Minibinder design against a Streptomyces 4Fe-4S Wbl-type domain-containing protein

Target sequence: MHTAADLLPVPKLDGLTDQQARGATCVWDETPLTATTAIDLGERTATEGRRCFPRACRPCAMRKAMDALLAHNGSCEQCVDDHTQCPTGLGLVRAVREARW

Starting binder sequence: QLRGLSEEERVARIAVRRMIREFEDNAEDVLLFMEILEENPLFRRIFNSLPPRARRRMERLFRENPEEFRRRYRRRQQ

Structure prediction before any mutation:
Amino acid sequence: MHTAADLLPVPKLDGLTDQQARGATCVWDETPLTATTAIDLGERTATEGRRCFPRACRPCAMRKAMDALLAHNGSCEQCVDDHTQCPTGLGLVRAVREARW
Amino acid sequence: QLRGLSEEERVARIAVRRMIREFEDNAEDVLLFMEILEENPLFRRIFNSLPPRARRRMERLFRENPEEFRRRYRRRQQ
């Protein structure tokens, strides 16, 4: 089963600032984050071994989740009439819900 | 060419149907859905074009919780 964070298009890790890599600022717009304002995108390890903890502000997470949902719907014919058979589409709707926080 | 003209609407209809099915069971999710419609005119047009039966549960939950929705909406906007 995919978590909602796995479905979002996290930027390349080697492009993150130190603050973004630590999860202190949003990976997309650099907005400072707190525990209540951040969406956790999951720990990742860069090619050179650097451990990163990317996080995002809720507006960016909402926008990226919605963009990903629309893009997936356009490329996945299974989703047209039977969305219950497509875990990716369901996961993206859940990402939209979770970004509301 | 005609496929290109309808593609944006097609993918949006799928998204609206998914959100209705996923969000219709509780008031907080209905609030989120209404905020999404407010921000996305194409989604709002699609929702308003559905048969009343398909819309009724979402609209009923919104009407039955007006103060709770307004209070929660204001908190989120802070």

All structures and effects on binding described here are computational calls, based on how a structure prediction model judged the interface, and none is a measurement.

1. F23->L and E28->T are made in the starting binder, which serves as the reference until a variant betters it. Predicted affinity is lower. In the reference, loop residue F23 rests against target V93 and R97, and E28 in helix 2 forms a salt bridge with target R100. The variant gives up both an aromatic ring and a negative charge. It has no reliable modelled position on the target, so its contacts cannot be traced.

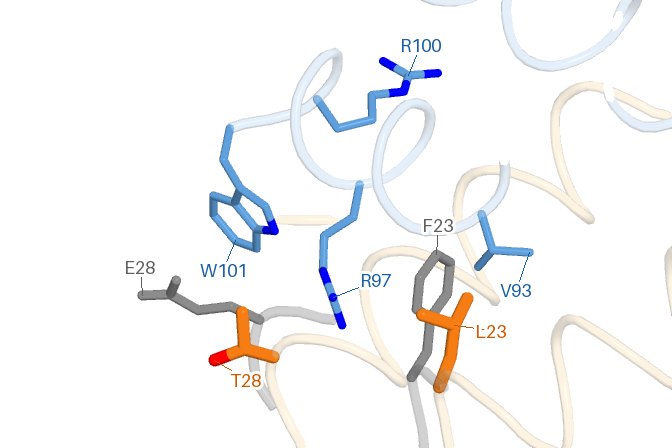
F23->L and E28->T beside target V93, R97, R100 and W101, with old side chains in gray, new ones in orange and target residues in blue. Dashes in these pictures mark polar contacts in a single prediction; a bond that most other predictions lack is treated as absent in the text.

2. I14->K with F23->Y is computed to be unfavorable. I14 in helix 1 lies against target N73, C79 and V80, a largely nonpolar spot where lysine would introduce a charge. Tyrosine keeps the ring at position 23 but adds a hydroxyl. The model cannot place this variant with confidence, and either substitution could be responsible.

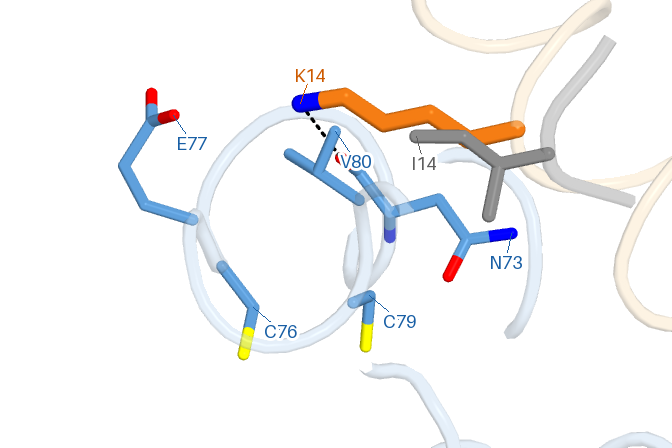
I14->K with target N73, C79 and V80.

3. With E22->D, E28->R, D29->A and L32->I, predicted affinity falls. In the reference, E22 in helix 1 pairs with target R94 and R97, while E28 and D29 in helix 2 cover target R97 and R100 between them. Binder L32 lies along those last two arginines. Shortening one acid, reversing another and removing the last plausibly spoils the charge match, though no dependable pose emerges to show it.

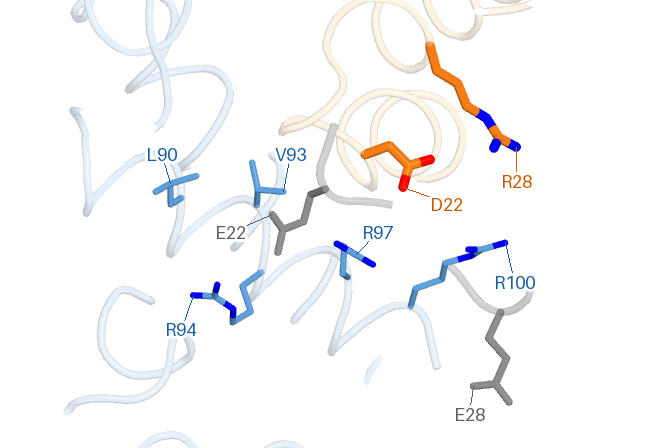
E22->D and E28->R near target R94, R97 and R100.

4. R21->Q, E22->D, D29->Q and F43->V together are expected to hurt. In the reference, R21 in helix 1 touches target H83, and F43 in helix 3 covers target M66 and L70. Valine offers much less hydrophobic surface than phenylalanine, and the changes at 22 and 29 shorten or neutralize acids facing the target's arginines. The docking is uncertain, and the effects cannot be separated.

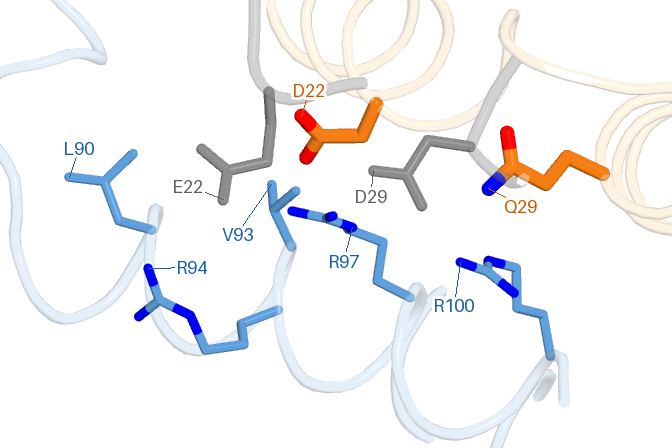
E22->D and D29->Q near target R94, R97 and R100.

5. F23->A is tried alone, and the modelled interface deteriorates. A methyl group replaces the ring that lay on target V93 and R97, and the binder no longer settles into a credible pose. Because nothing else changes, the starting design appears to rely on this large side chain, whether for contact or for shaping the loop between helices 1 and 2.

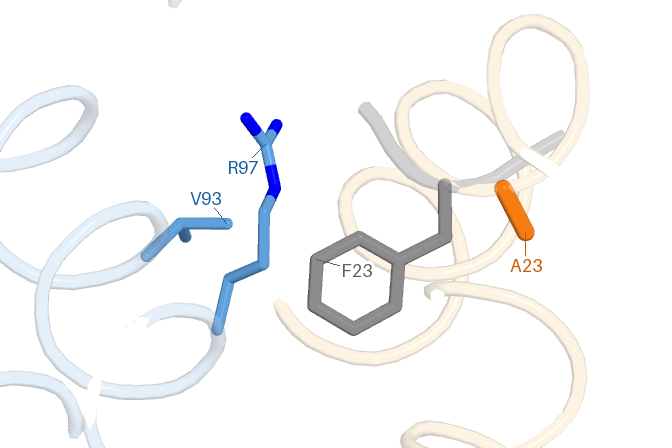
F23->A laid onto the earlier design's pose, with target V93 and R97.

6. V11->I, A15->K, R18->E and E22->L, all in helix 1, give lower predicted affinity. In the reference, V11 meets target L70 and N73, A15 meets target L69, and R18 reaches target C79, H83, G89 and V93. Lysine at 15 and glutamate at 18 would bring charges to mostly nonpolar surfaces, while leucine at 22 cannot form salt bridges. Without a trustworthy pose, these remain possible explanations only.

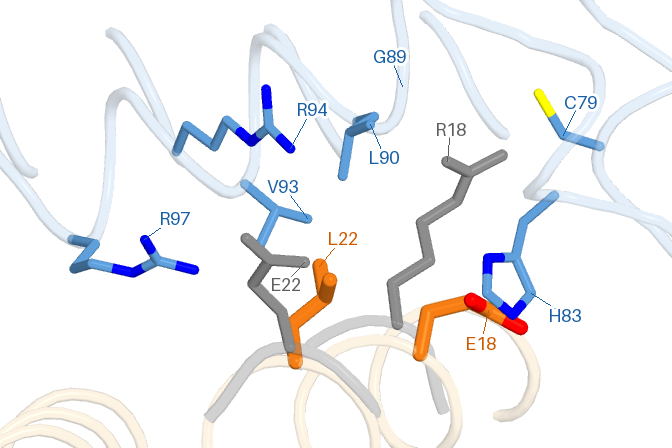
R18->E and E22->L laid onto the earlier design's pose, with target C79, H83, V93, R94 and R97.

7. With R18->F alone, predicted affinity rises sharply. The phenylalanine keeps the arginine's contacts with target C79, H83, G89 and V93 and also reaches target L69 and L90. Its neighbors in helix 1 join in, R17 against target H83 and M19 against target M66. The likely reason is that this mainly hydrophobic pocket suits a flat, uncharged ring better than a charged group that prefers water. This variant becomes the reference.

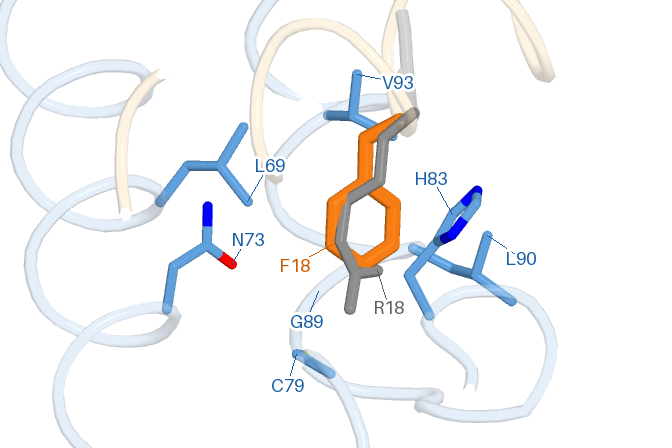
R18->F among target L69, C79, H83, G89, L90 and V93.

8. F18->R, E24->R, A54->K and F69->Y are computed to be strongly unfavorable. Arginine at 18 makes a hydrogen bond to the backbone of target H83 but lacks the ring's contacts with target L69, C79 and L90. Binder I14 also loses target C79. Binder positions 24 (loop), 54 (helix 4) and 69 (helix 5) have no lasting contact with the target before or after. Read alongside trial 7, this points to the lost ring as the main cause, although the other substitutions may contribute.

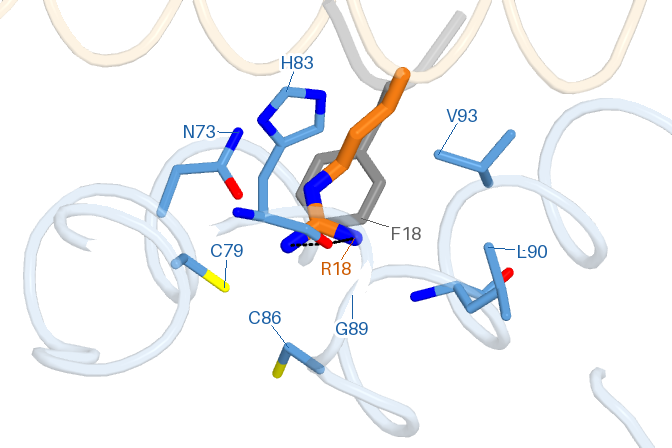
F18->R with target C79, H83, G89, L90 and V93.

9. R21->Y and E67->P are combined, and the modelled interface improves. In the reference, R21 touches only target T84, whereas tyrosine spreads over target H83, T84 and L90, extending the aromatic cover beside binder F18. The backbone of binder R17 also gains a hydrogen bond to target H83. Position 67 in helix 5 stays clear of the target, so the tyrosine is the more obvious explanation, but it is not tested alone. Both substitutions enter the reference.

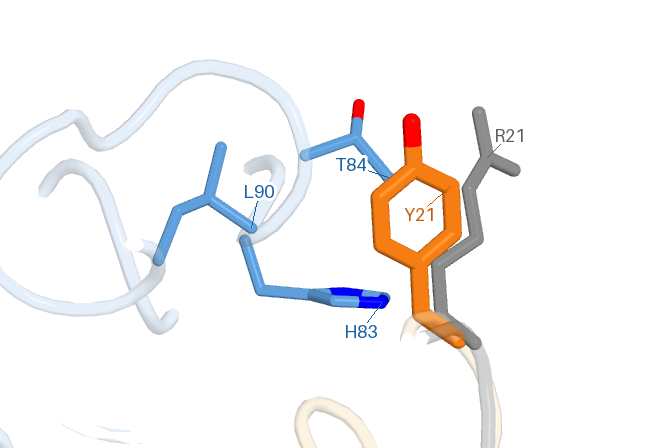
R21->Y with target H83, T84 and L90.

10. For V11->E, M34->Q, E35->Q and R75->E, predicted affinity is higher. E11 keeps the valine's contacts with target L70 and N73, including a hydrogen bond from the binder backbone, and extends to target G74. Q35 in helix 2 only grazes target W101, and binder positions 34 and 75 make no consistent contact.

Elsewhere, binder E24 takes over from E22 in a salt bridge with target R97, binder E28 leans on target R100, and binder L31 meets target W101. Binder E22 and F23 lose target L90 and V93, respectively. The binder's more negative net charge may suit this arginine-rich face, but no single substitution can be credited. All four are carried forward in the new reference.

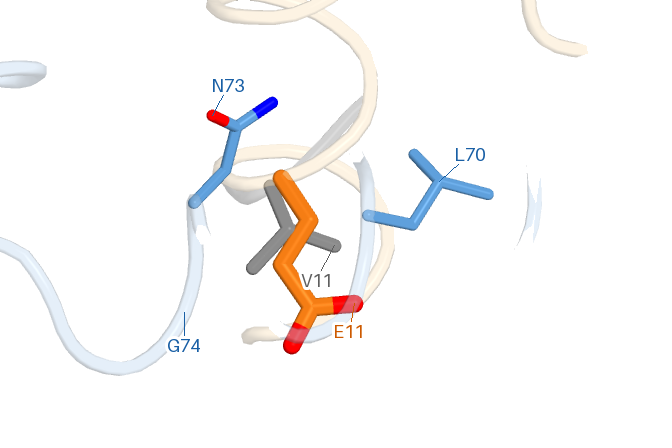
V11->E with target L70, N73 and G74.

11. E11->D and E22->D each shorten an acid in helix 1, and the pair is expected to hurt. D11 holds on to target N73 but no longer reaches target L70 or G74. D22 stays on target V93 and trades its salt bridge with target R94 for one with R97, while binder D29 stops packing against that arginine. Since the charges are unchanged, side-chain reach seems to matter at one or both positions.

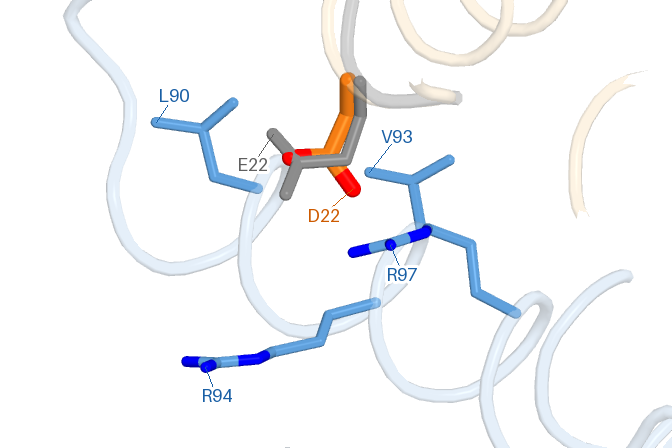
E22->D with target V93, R94 and R97.

12. After E11->V, E22->D, D29->P and F43->Y, predicted affinity falls steeply. The model finds no convincing arrangement for the complex. Proline removes the acid that bridged target R97 and R100 and may distort helix 2, and tyrosine adds a polar group near target M66 and L70. Valine at 11 was compatible with a well-defined pose in earlier references, so it is unlikely to explain the whole drop.

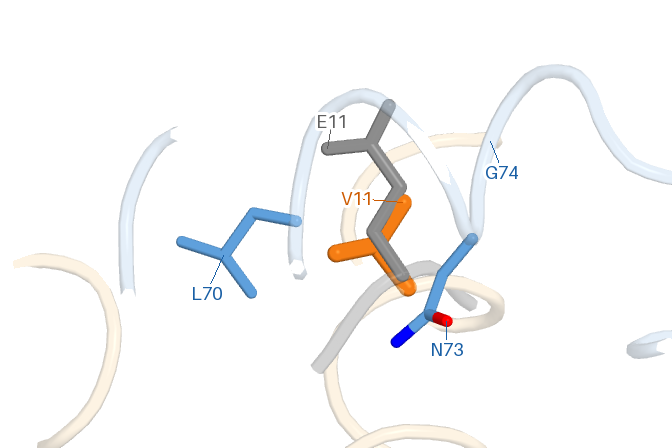
E11->V with target L70, N73 and G74.

13. I14->K, this time alone, gives much lower predicted affinity. The lysine still touches target N73 and C79 and forms a hydrogen bond to the N73 backbone, but it leaves target V80. Binder E11 loses target L70, and binder R17 loses its hydrogen bond to target H83. Binder F18 and M19 pick up new contacts, which evidently do not compensate. The isoleucine's compact, nonpolar fit appears to be worth more here than an added polar bond.

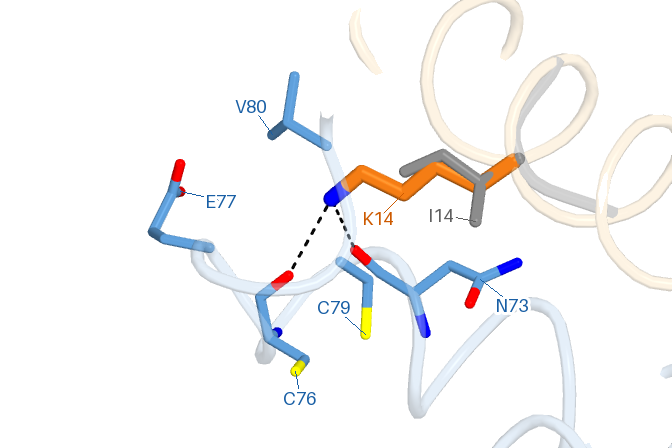
I14->K with target N73, C79 and V80.

14. With A12->V, I14->L, M19->F and Q77->L, the modelled interface deteriorates severely. In the reference, A12 just brushes target L70 and M19 lies on target M66, so bulkier residues could crowd helix 1. Leucine at 14 stays nonpolar but branches differently. Q77 in helix 5 hydrogen-bonds through its backbone to target T36 and through its side chain to target R58 and the W101 backbone, and leucine cannot make those side-chain bonds. The variant's placement is too uncertain to tell which change matters.

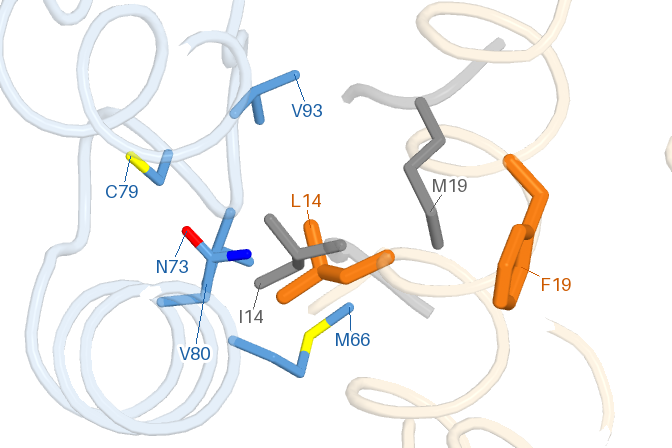
I14->L and M19->F with target M66, N73, C79 and V80.

15. F18->Y and L32->M leave predicted affinity about the same. Tyrosine keeps all the pocket contacts of phenylalanine and adds a hydrogen bond to the backbone of target H83, while binder R17 loses its own bond to that histidine. M32 in helix 2 stays on target M62, R97 and R100 and exchanges W101 for V96. Both conservative changes seem tolerated, though opposing effects could cancel. The reference is unchanged.

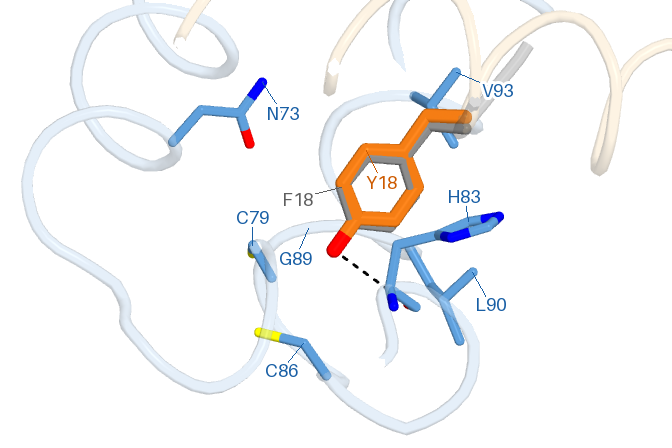
F18->Y with target C79, H83, G89, L90 and V93.

16. E11->A, F18->Q, Q35->E and F43->Q are computed to be unfavorable. Q18 forms a hydrogen bond to target N73 and still touches H83 and V93, but gives up target L69, C79, G89 and L90. Q43 only skims target M66 and L70, A11 falls short of target G74, and E35 loses the faint contact with target W101. Replacing both rings with polar amides probably costs hydrophobic burial, though the individual shares are unknown.

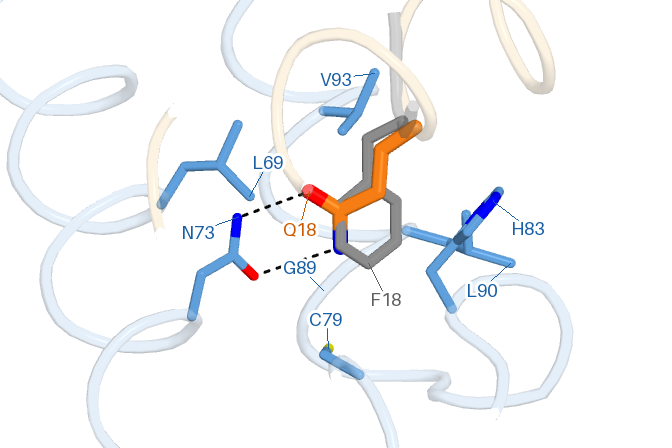
F18->Q with target L69, N73, H83, L90 and V93.

17. With E28->K and F43->H, predicted affinity is lower. K28 still lies against target R100 but now sets a positive charge beside it. The smaller, more polar H43 keeps target M66 and loses L70, and binder I36 comes off target M66. Charge repulsion, thinner hydrophobic packing or both could account for the result.

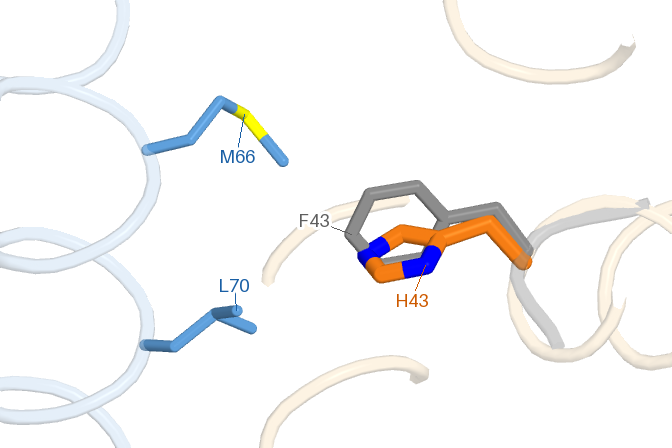
F43->H with target M66 and L70.

The best design overall is the reference from trial 10, which carries V11->E, R18->F, R21->Y, M34->Q, E35->Q, E67->P and R75->E. Its interface is modelled with confidence, and its predicted affinity is far higher than that of the starting binder.

Final binder sequence: QLRGLSEEEREARIAVRFMIYEFEDNAEDVLLFQQILEENPLFRRIFNSLPPRARRRMERLFRENPPEFRRRYRERQQ

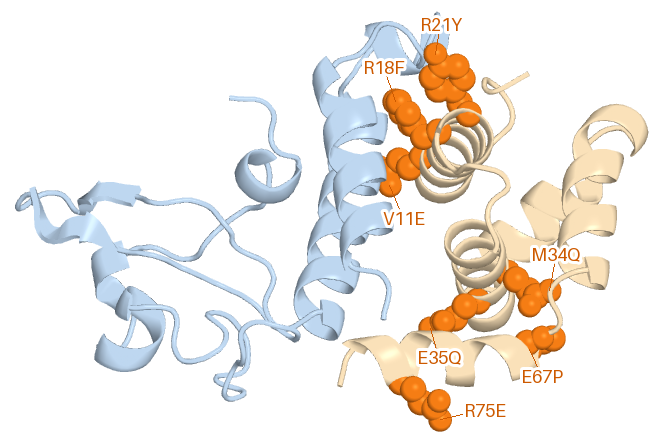
The final complex, with the target in pale blue, the binder in pale orange and side chains that differ from the start as orange spheres.

Against this target, the predictions most clearly favor an aromatic ring at binder position 18, in the pocket formed by target L69, C79, H83, G89, L90 and V93, and isoleucine over lysine at 14, against target C79 and V80. Phenylalanine at 23, beside target R97, also matters, at least in the starting design. Each of these rests on a single substitution, and tyrosine appears acceptable at 18.

With less certainty, because the substitutions came in groups, the predictions favor tyrosine at 21 over target H83, T84 and L90, and phenylalanine at 43 on target M66 and L70. They also favor glutamate over aspartate at 11 and 22, and acids at 22, 24, 28 and 29 facing target R94, R97 and R100. Leucine or methionine seems to serve at 32, and Q77 supplies polar bonds to target R58 and W101.

The changes the predictions disfavor are charged or amide side chains at the hydrophobic positions, and removal or reversal of the acids facing the target's arginines. At positions 14 and 18, a new hydrogen bond is not predicted to make up for lost nonpolar packing.